# Fitting a nanobody to an acidic helix and an open strand edge

How does a binder grip a surface that mixes carboxylates, small hydrophobic side chains and exposed backbone? Charges and peptide groups need partners when they lose water, while nonpolar patches need a close fit. A putative Se/S carrier protein-like domain-containing protein from the Terrabacteria group poses this problem.

Target: MDCYLLFSSNNDAMELFGEARAAGLPARVSPTPRQARACCGVALLVGSDDAAAVELLARERGIPLEGVAALPRQIDPYRDRYC

Starting nanobody: EVQLVESGGGLVQPGGSLRLSCAASGFTLSDYNMYWVRQAPGKGLEWVATIGDRRGTIYYVDSVKGRFTISRDNAKKSLYLQMNSLRAEDTAVYYCAREPSKPYIRRAGELDFPYRGQGTLVTVSS

Every structure and binding effect here comes from computation, not experiment. Numbering is sequential along each chain, with no antibody scheme. Residues belong to the binder unless marked as the target's, and the baseline is the best design so far.

## CDR3 and its neighbouring loops

Q: Is the variant with E to Q at position 99 and R to T at position 106 predicted to bind worse than the baseline?

A: Yes, far worse. R106 forms a salt bridge with target E55 and pairs backbones with target V68, while E99 only grazes target S48. Threonine cannot replace that bridge, a plausible cost, but the variant has no reliable placement.

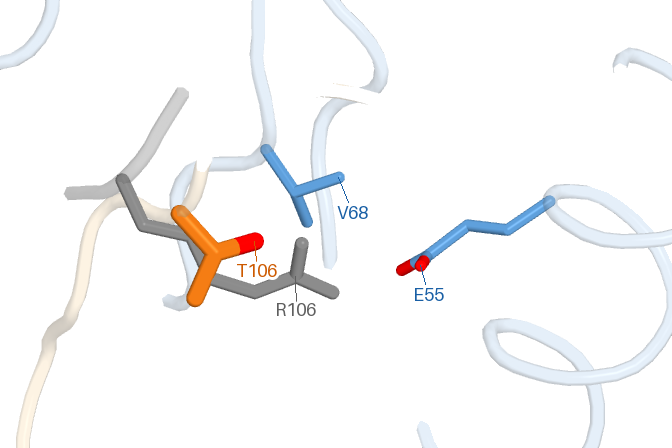
R to T at position 106 near target E55 and V68, with the old side chain gray, the new orange and the target blue. In every panel, a dashed line is a polar contact in that particular model; some don't hold up in repeat predictions, and the text doesn't count them.

Q: Can you tell me whether D to N at position 53, with R to N at position 106, improves or worsens predicted binding?

A: It worsens it. Neutralizing D53 should ease repulsion from target D49, but position 106 again loses its positive charge. The new contacts are uncertain.

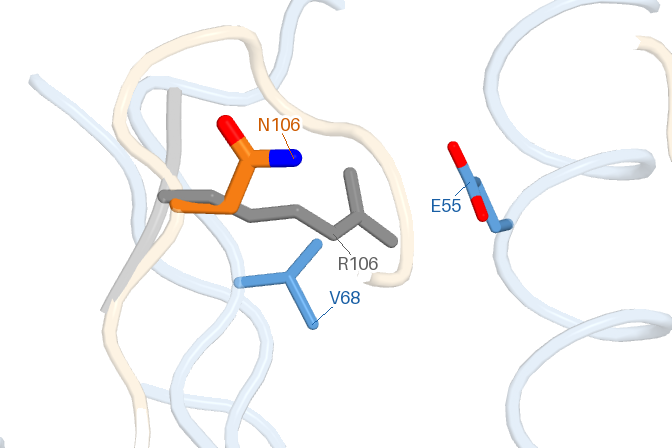
R to N at position 106, beside target E55 and V68.

Q: Is the modelled interaction likely to be reinforced by N to S at position 33 and P to S at position 103?

A: No, likely undermined. N33 hydrogen-bonds to the backbone of target S48, and P103 rests against target M1, L71 and P72. Serine may shorten the first reach and loosen the loop, though no dependable structure shows this.

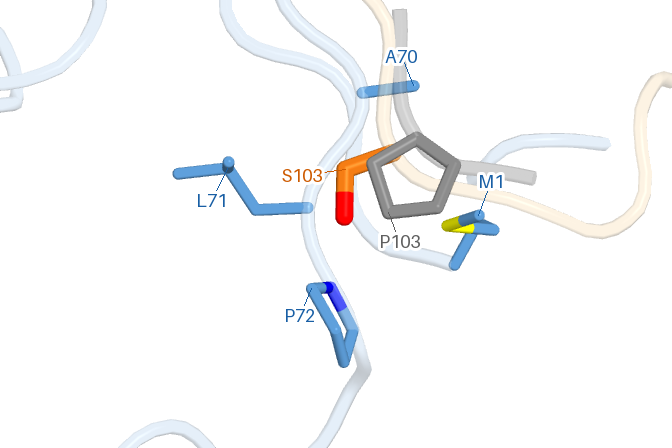
P to S at position 103, near target M1, L71 and P72.

Q: For P to I at position 103 with A to L at position 108, which way does predicted binding move?

A: Sharply downward. A108 touches target L65 and pairs backbones with target E66. Bulkier residues at both ends of this segment may disturb its fit, but the arrangement is unresolved.

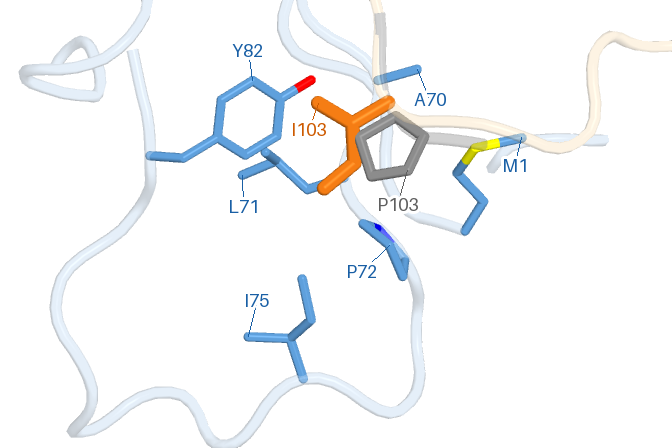
P to I at position 103, with target M1, L71 and P72.

Q: Which prediction fits P to L at position 103 plus R to M at position 106: beneficial, detrimental or neutral?

A: Strongly detrimental. No trustworthy complex emerges. Hydrophobic bulk apparently cannot make up for removing both proline's rigidity and arginine's bridge to target E55.

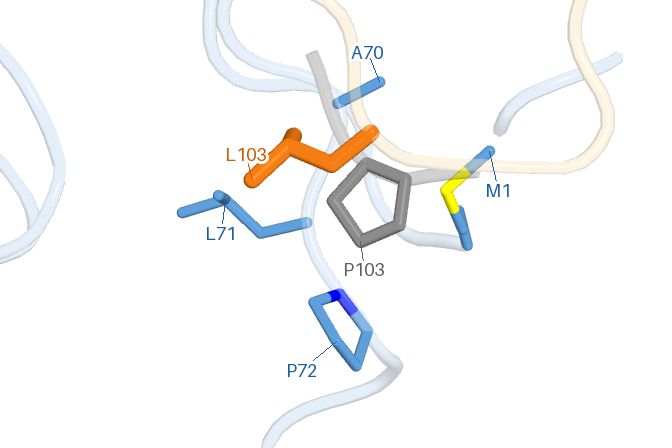
P to L at position 103, overlaid on the earlier pose near target M1 and L71.

Q: With E to D at position 99 and Y to G at position 104, is predicted binding stronger or weaker than the baseline's?

A: Weaker. D99 makes no lasting contact. G104 keeps the backbone hydrogen bond to target A70 but loses tyrosine's packing there, suggesting that side chains add to what strand pairing provides.

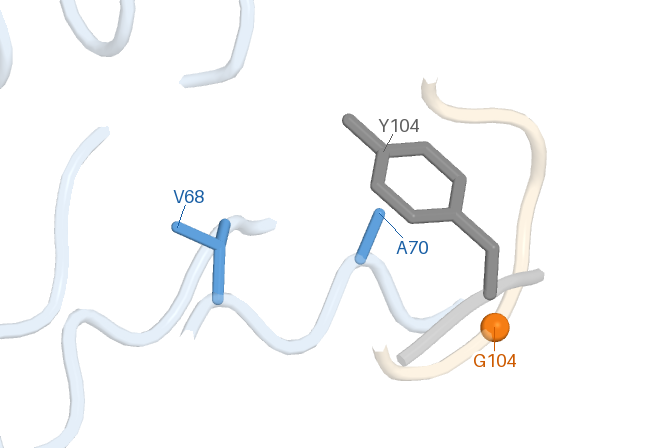
Y to G at position 104, beside target V68 and A70.

## CDR2 and the acidic helix

Q: Is the variant with T to V at position 50 and D to G at position 53 expected to bind worse than the baseline?

A: No, better, and both mutations carry forward. T50 touches target A52, whereas V50 also covers target A53. G53 replaces repulsion from target D49 with a backbone hydrogen bond, and the R55 backbone gains one too. Nonpolar packing and charge relief may both contribute.

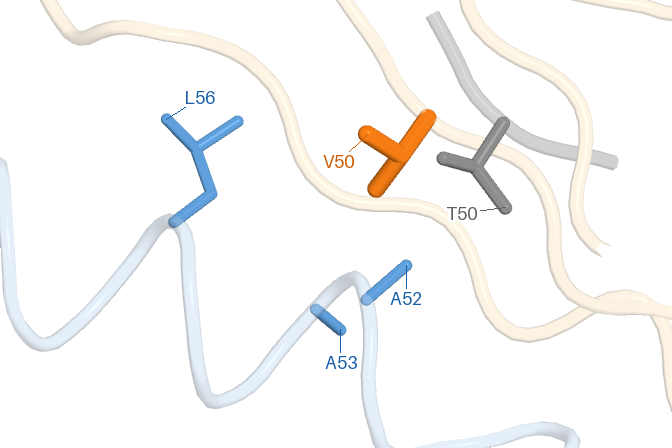
T to V at position 50, facing target A52, A53 and L56.

Q: Does R to K at position 54, with I to K at position 58, improve or worsen predicted binding?

A: Neither; it looks neutral, and the baseline stays. Position 54 bonds to target D49 through its backbone, which lysine preserves. Position 58 has no stable contact either way.

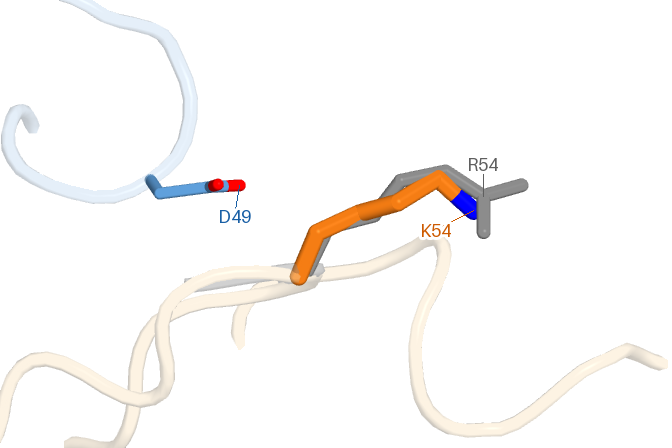
R to K at position 54, beside target D49.

Q: Are G to K at position 53 and I to F at position 105 likely to reinforce the modelled interaction?

A: No, likely to undermine it severely. K53 hydrogen-bonds to target S48, and F105 trades target L71 for target L6 and R37. However, the backbones at positions 53 to 55 all release target D49, which may outweigh the new contacts.

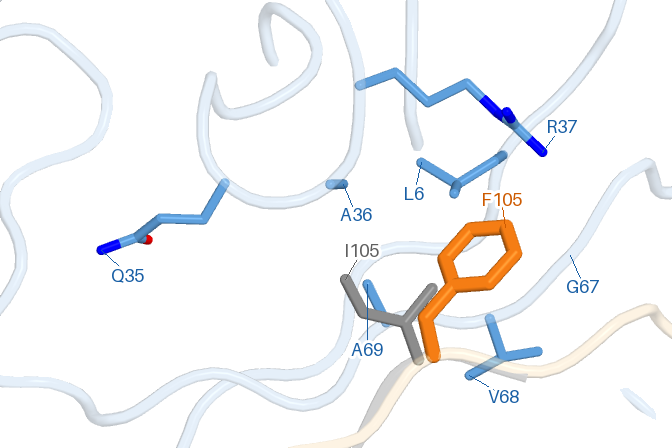
I to F at position 105, among target L6, R37 and A69.

Q: For Y to V at position 35 with R to K at position 54, what is the direction of any predicted change?

A: Upward: binding improves, and both join the baseline. V35 gives up tyrosine's contact with target A52, while K54 retains the backbone bond to target D49. Lysine's earlier appearance in a neutral pair points tentatively to valine, but the contacts do not explain the gain.

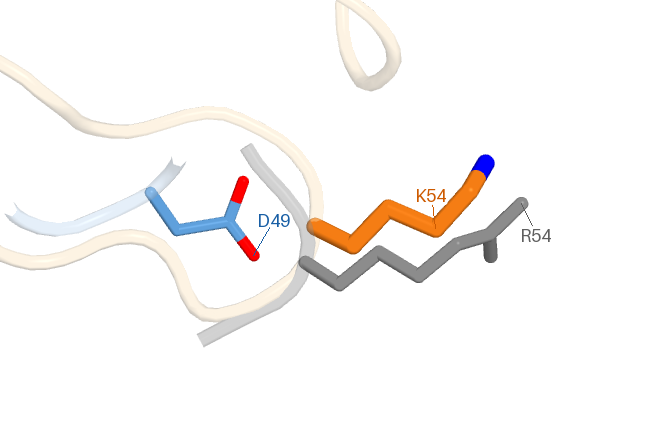
R to K at position 54, with target D49.

Q: Would you label G to Y at position 52 plus G to H at position 53 beneficial, detrimental or neutral?

A: Highly detrimental, by prediction. G52 skims target D49, and G53 bonds to it. Two rings probably crowd this close approach, although the variant cannot be placed with confidence.

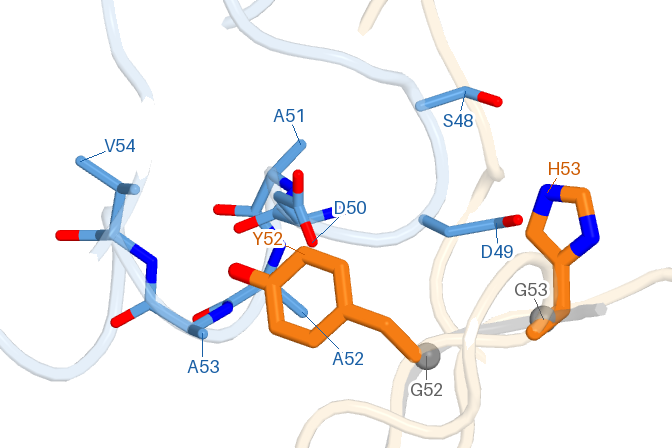
G to Y at position 52 and G to H at position 53, overlaid on the earlier pose near target S48, D49 and D50.

## Across the strand edge and helix face

Q: With Y to M at position 104 and I to Y at position 105, is the nanobody a stronger or weaker predicted binder?

A: Much weaker. Backbone pairing with target A70 survives, but Y104's packing against target V68 and A70 disappears. M104 meets target L71, which position 105 leaves for target L6. This rearrangement seems to cover the strand less well.

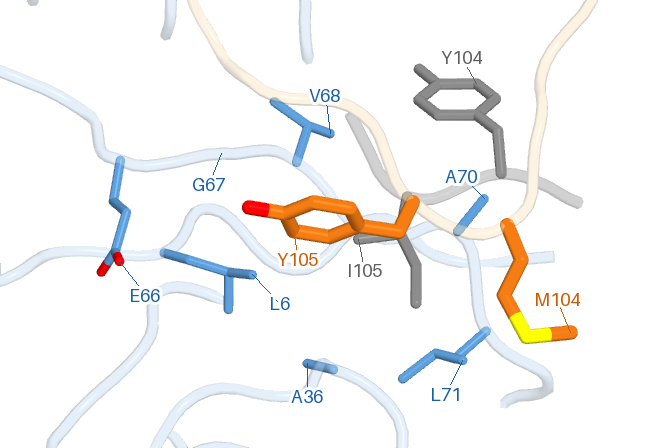
Y to M at position 104 and I to Y at position 105, near target L6, V68, A70 and L71.

Q: Is the variant with Y to V at position 59 and E to A at position 110 predicted to bind worse?

A: Yes, worse. Y59 spans target L25, A53, L56 and L57, whereas valine reaches only the first two. A110 gains a backbone hydrogen bond to target R59, apparently too little compensation, and G53 loses its bond to target D49.

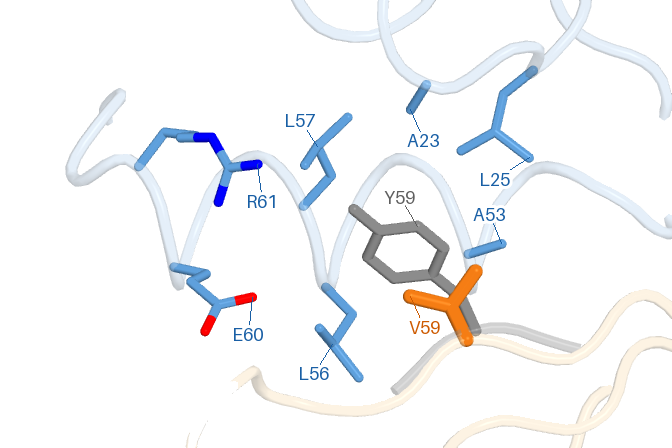
Y to V at position 59, facing target L25, A53, L56 and L57.

Q: Can you tell whether P to M at position 103, with Y to R at position 104, improves or worsens computed binding?

A: It worsens it greatly. M103 still touches target M1, but R104 keeps only the backbone bond to target A70. Lost aromatic packing, a floppier loop or both could be responsible.

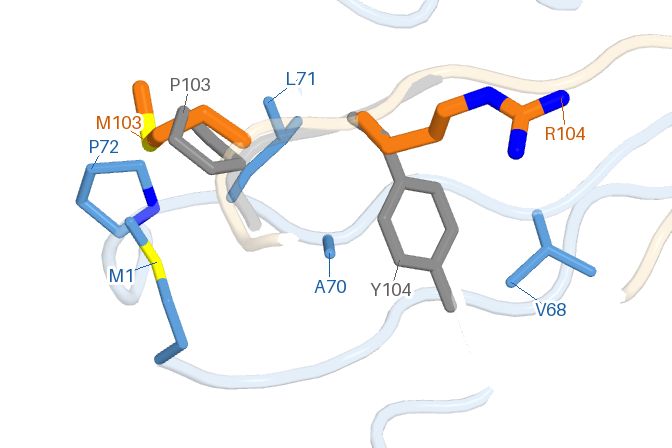
P to M at position 103 and Y to R at position 104, near target M1, V68 and A70.

Q: Is the modelled interaction likely to be reinforced by G to K at position 52 and A to K at position 108?

A: No, likely badly undermined. The original small residues lie by target D49 and E66, respectively. Lysines complement those charges but may lack room; no convincing bound structure settles it.

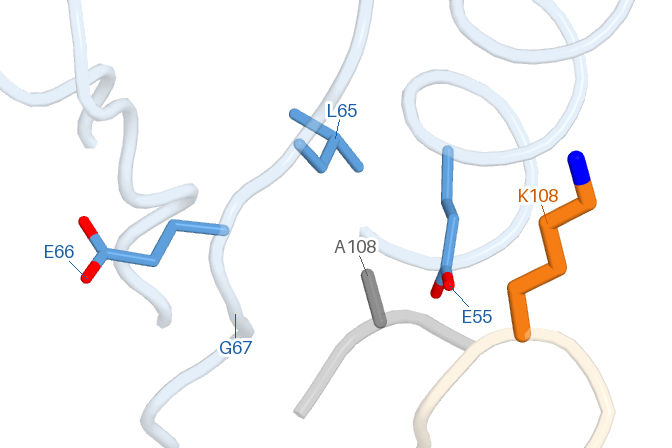
A to K at position 108, overlaid on the earlier pose near target L65 and E66.

Q: For N to E at position 33 with G to S at position 52, which way does computed binding go?

A: Steeply downward. E33 exchanges the bond to target S48 for backbone bonds to target A51, A52 and A53. S52 presses on target D49, which loses its bond to the R55 backbone. Placing a carboxylate beside target D49 and D50 may cost more than the new bonds return.

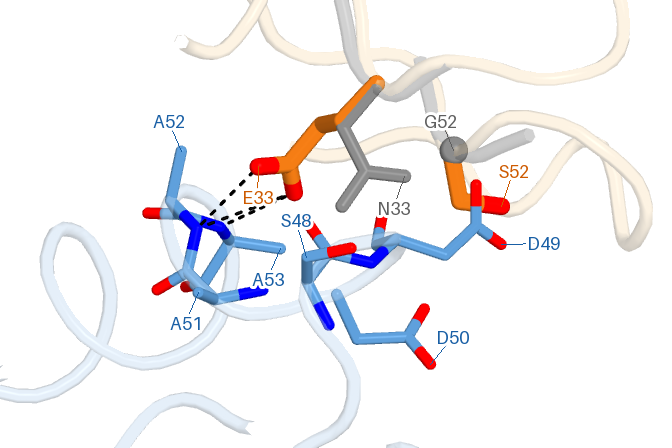
N to E at position 33 and G to S at position 52 near target S48 to A53, with the old binder overlaid on the new pose.

Q: Which label suits V to T at position 50 plus P to A at position 103: beneficial, detrimental or neutral?

A: Very detrimental in the prediction. Threonine returns a hydroxyl to the nonpolar patch of target A52, A53 and L56, and alanine removes the ring beside target M1. Either could matter, but the new geometry is uncertain.

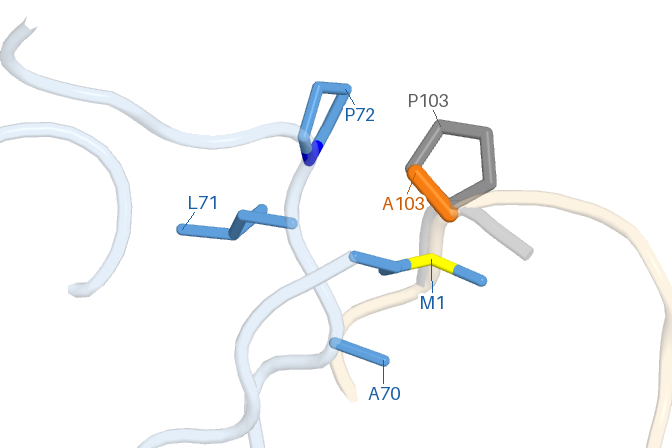
P to A at position 103, near target M1, A70 and L71.

Q: With N to T at position 33 and Y to F at position 59, is expected binding stronger or weaker?

A: Weaker. F59 preserves tyrosine's packing partners, while T33 loses the hydrogen bond to target S48 and V50 slips off target L56. This implicates position 33 without clearing the missing tyrosine hydroxyl.

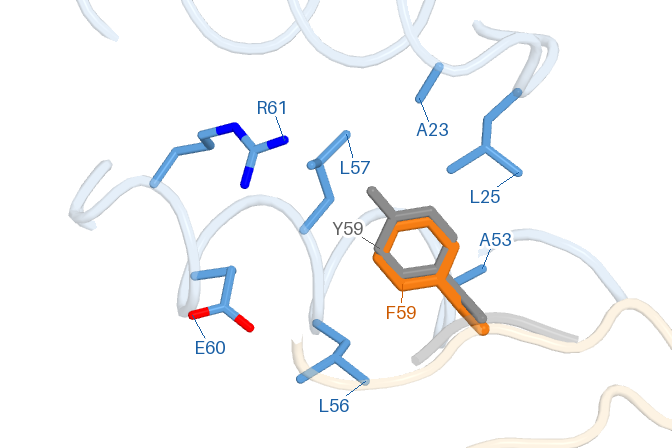
Y to F at position 59, against target L25, A53, L56 and L57.

Q: Is the variant with G to A at position 52 and Y to S at position 59 a worse predicted binder than the baseline?

A: Yes, far worse. The new alanine touches target D49, but S59 retains only target A53, abandoning the leucines. Lost hydrophobic cover and crowding at position 52 are both plausible causes.

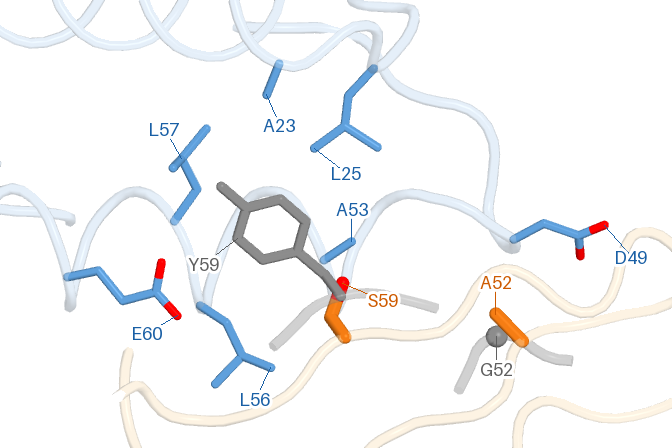
G to A at position 52 and Y to S at position 59, near target D49, A53 and L56.

## The whole interface

The best design, predicted to bind far better than the start, carries Y to V at position 35, T to V at position 50, D to G at position 53 and R to K at position 54.

Its sequence: EVQLVESGGGLVQPGGSLRLSCAASGFTLSDYNMVWVRQAPGKGLEWVAVIGGKRGTIYYVDSVKGRFTISRDNAKKSLYLQMNSLRAEDTAVYYCAREPSKPYIRRAGELDFPYRGQGTLVTVSS

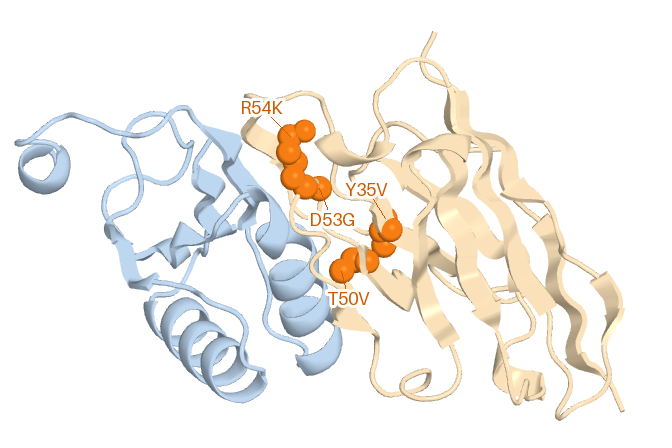
The final complex, with the target pale blue, the binder pale orange and changed side chains as orange spheres.

Along the target's strand, the predictions favor backbone pairing through positions 104, 106 and 108. They prefer rigid P103, aromatic Y104, aliphatic I105, small A108 and positive R106 opposite target E55.

Along the helix, they favor nonpolar V50, a broad Y59 ring over the leucines, and N33 bonded to target S48. Glycines at positions 52 and 53 appear to let the loop's backbone engage target D49, while position 35 needs no direct contact.

Because mutations come in pairs, these individual preferences remain inferences. The predictions argue against acids near target D49, bulk at positions 52, 53 or 108, and stripping away the aromatic rings. Even on this acidic surface, added positive charge is no substitute for fit.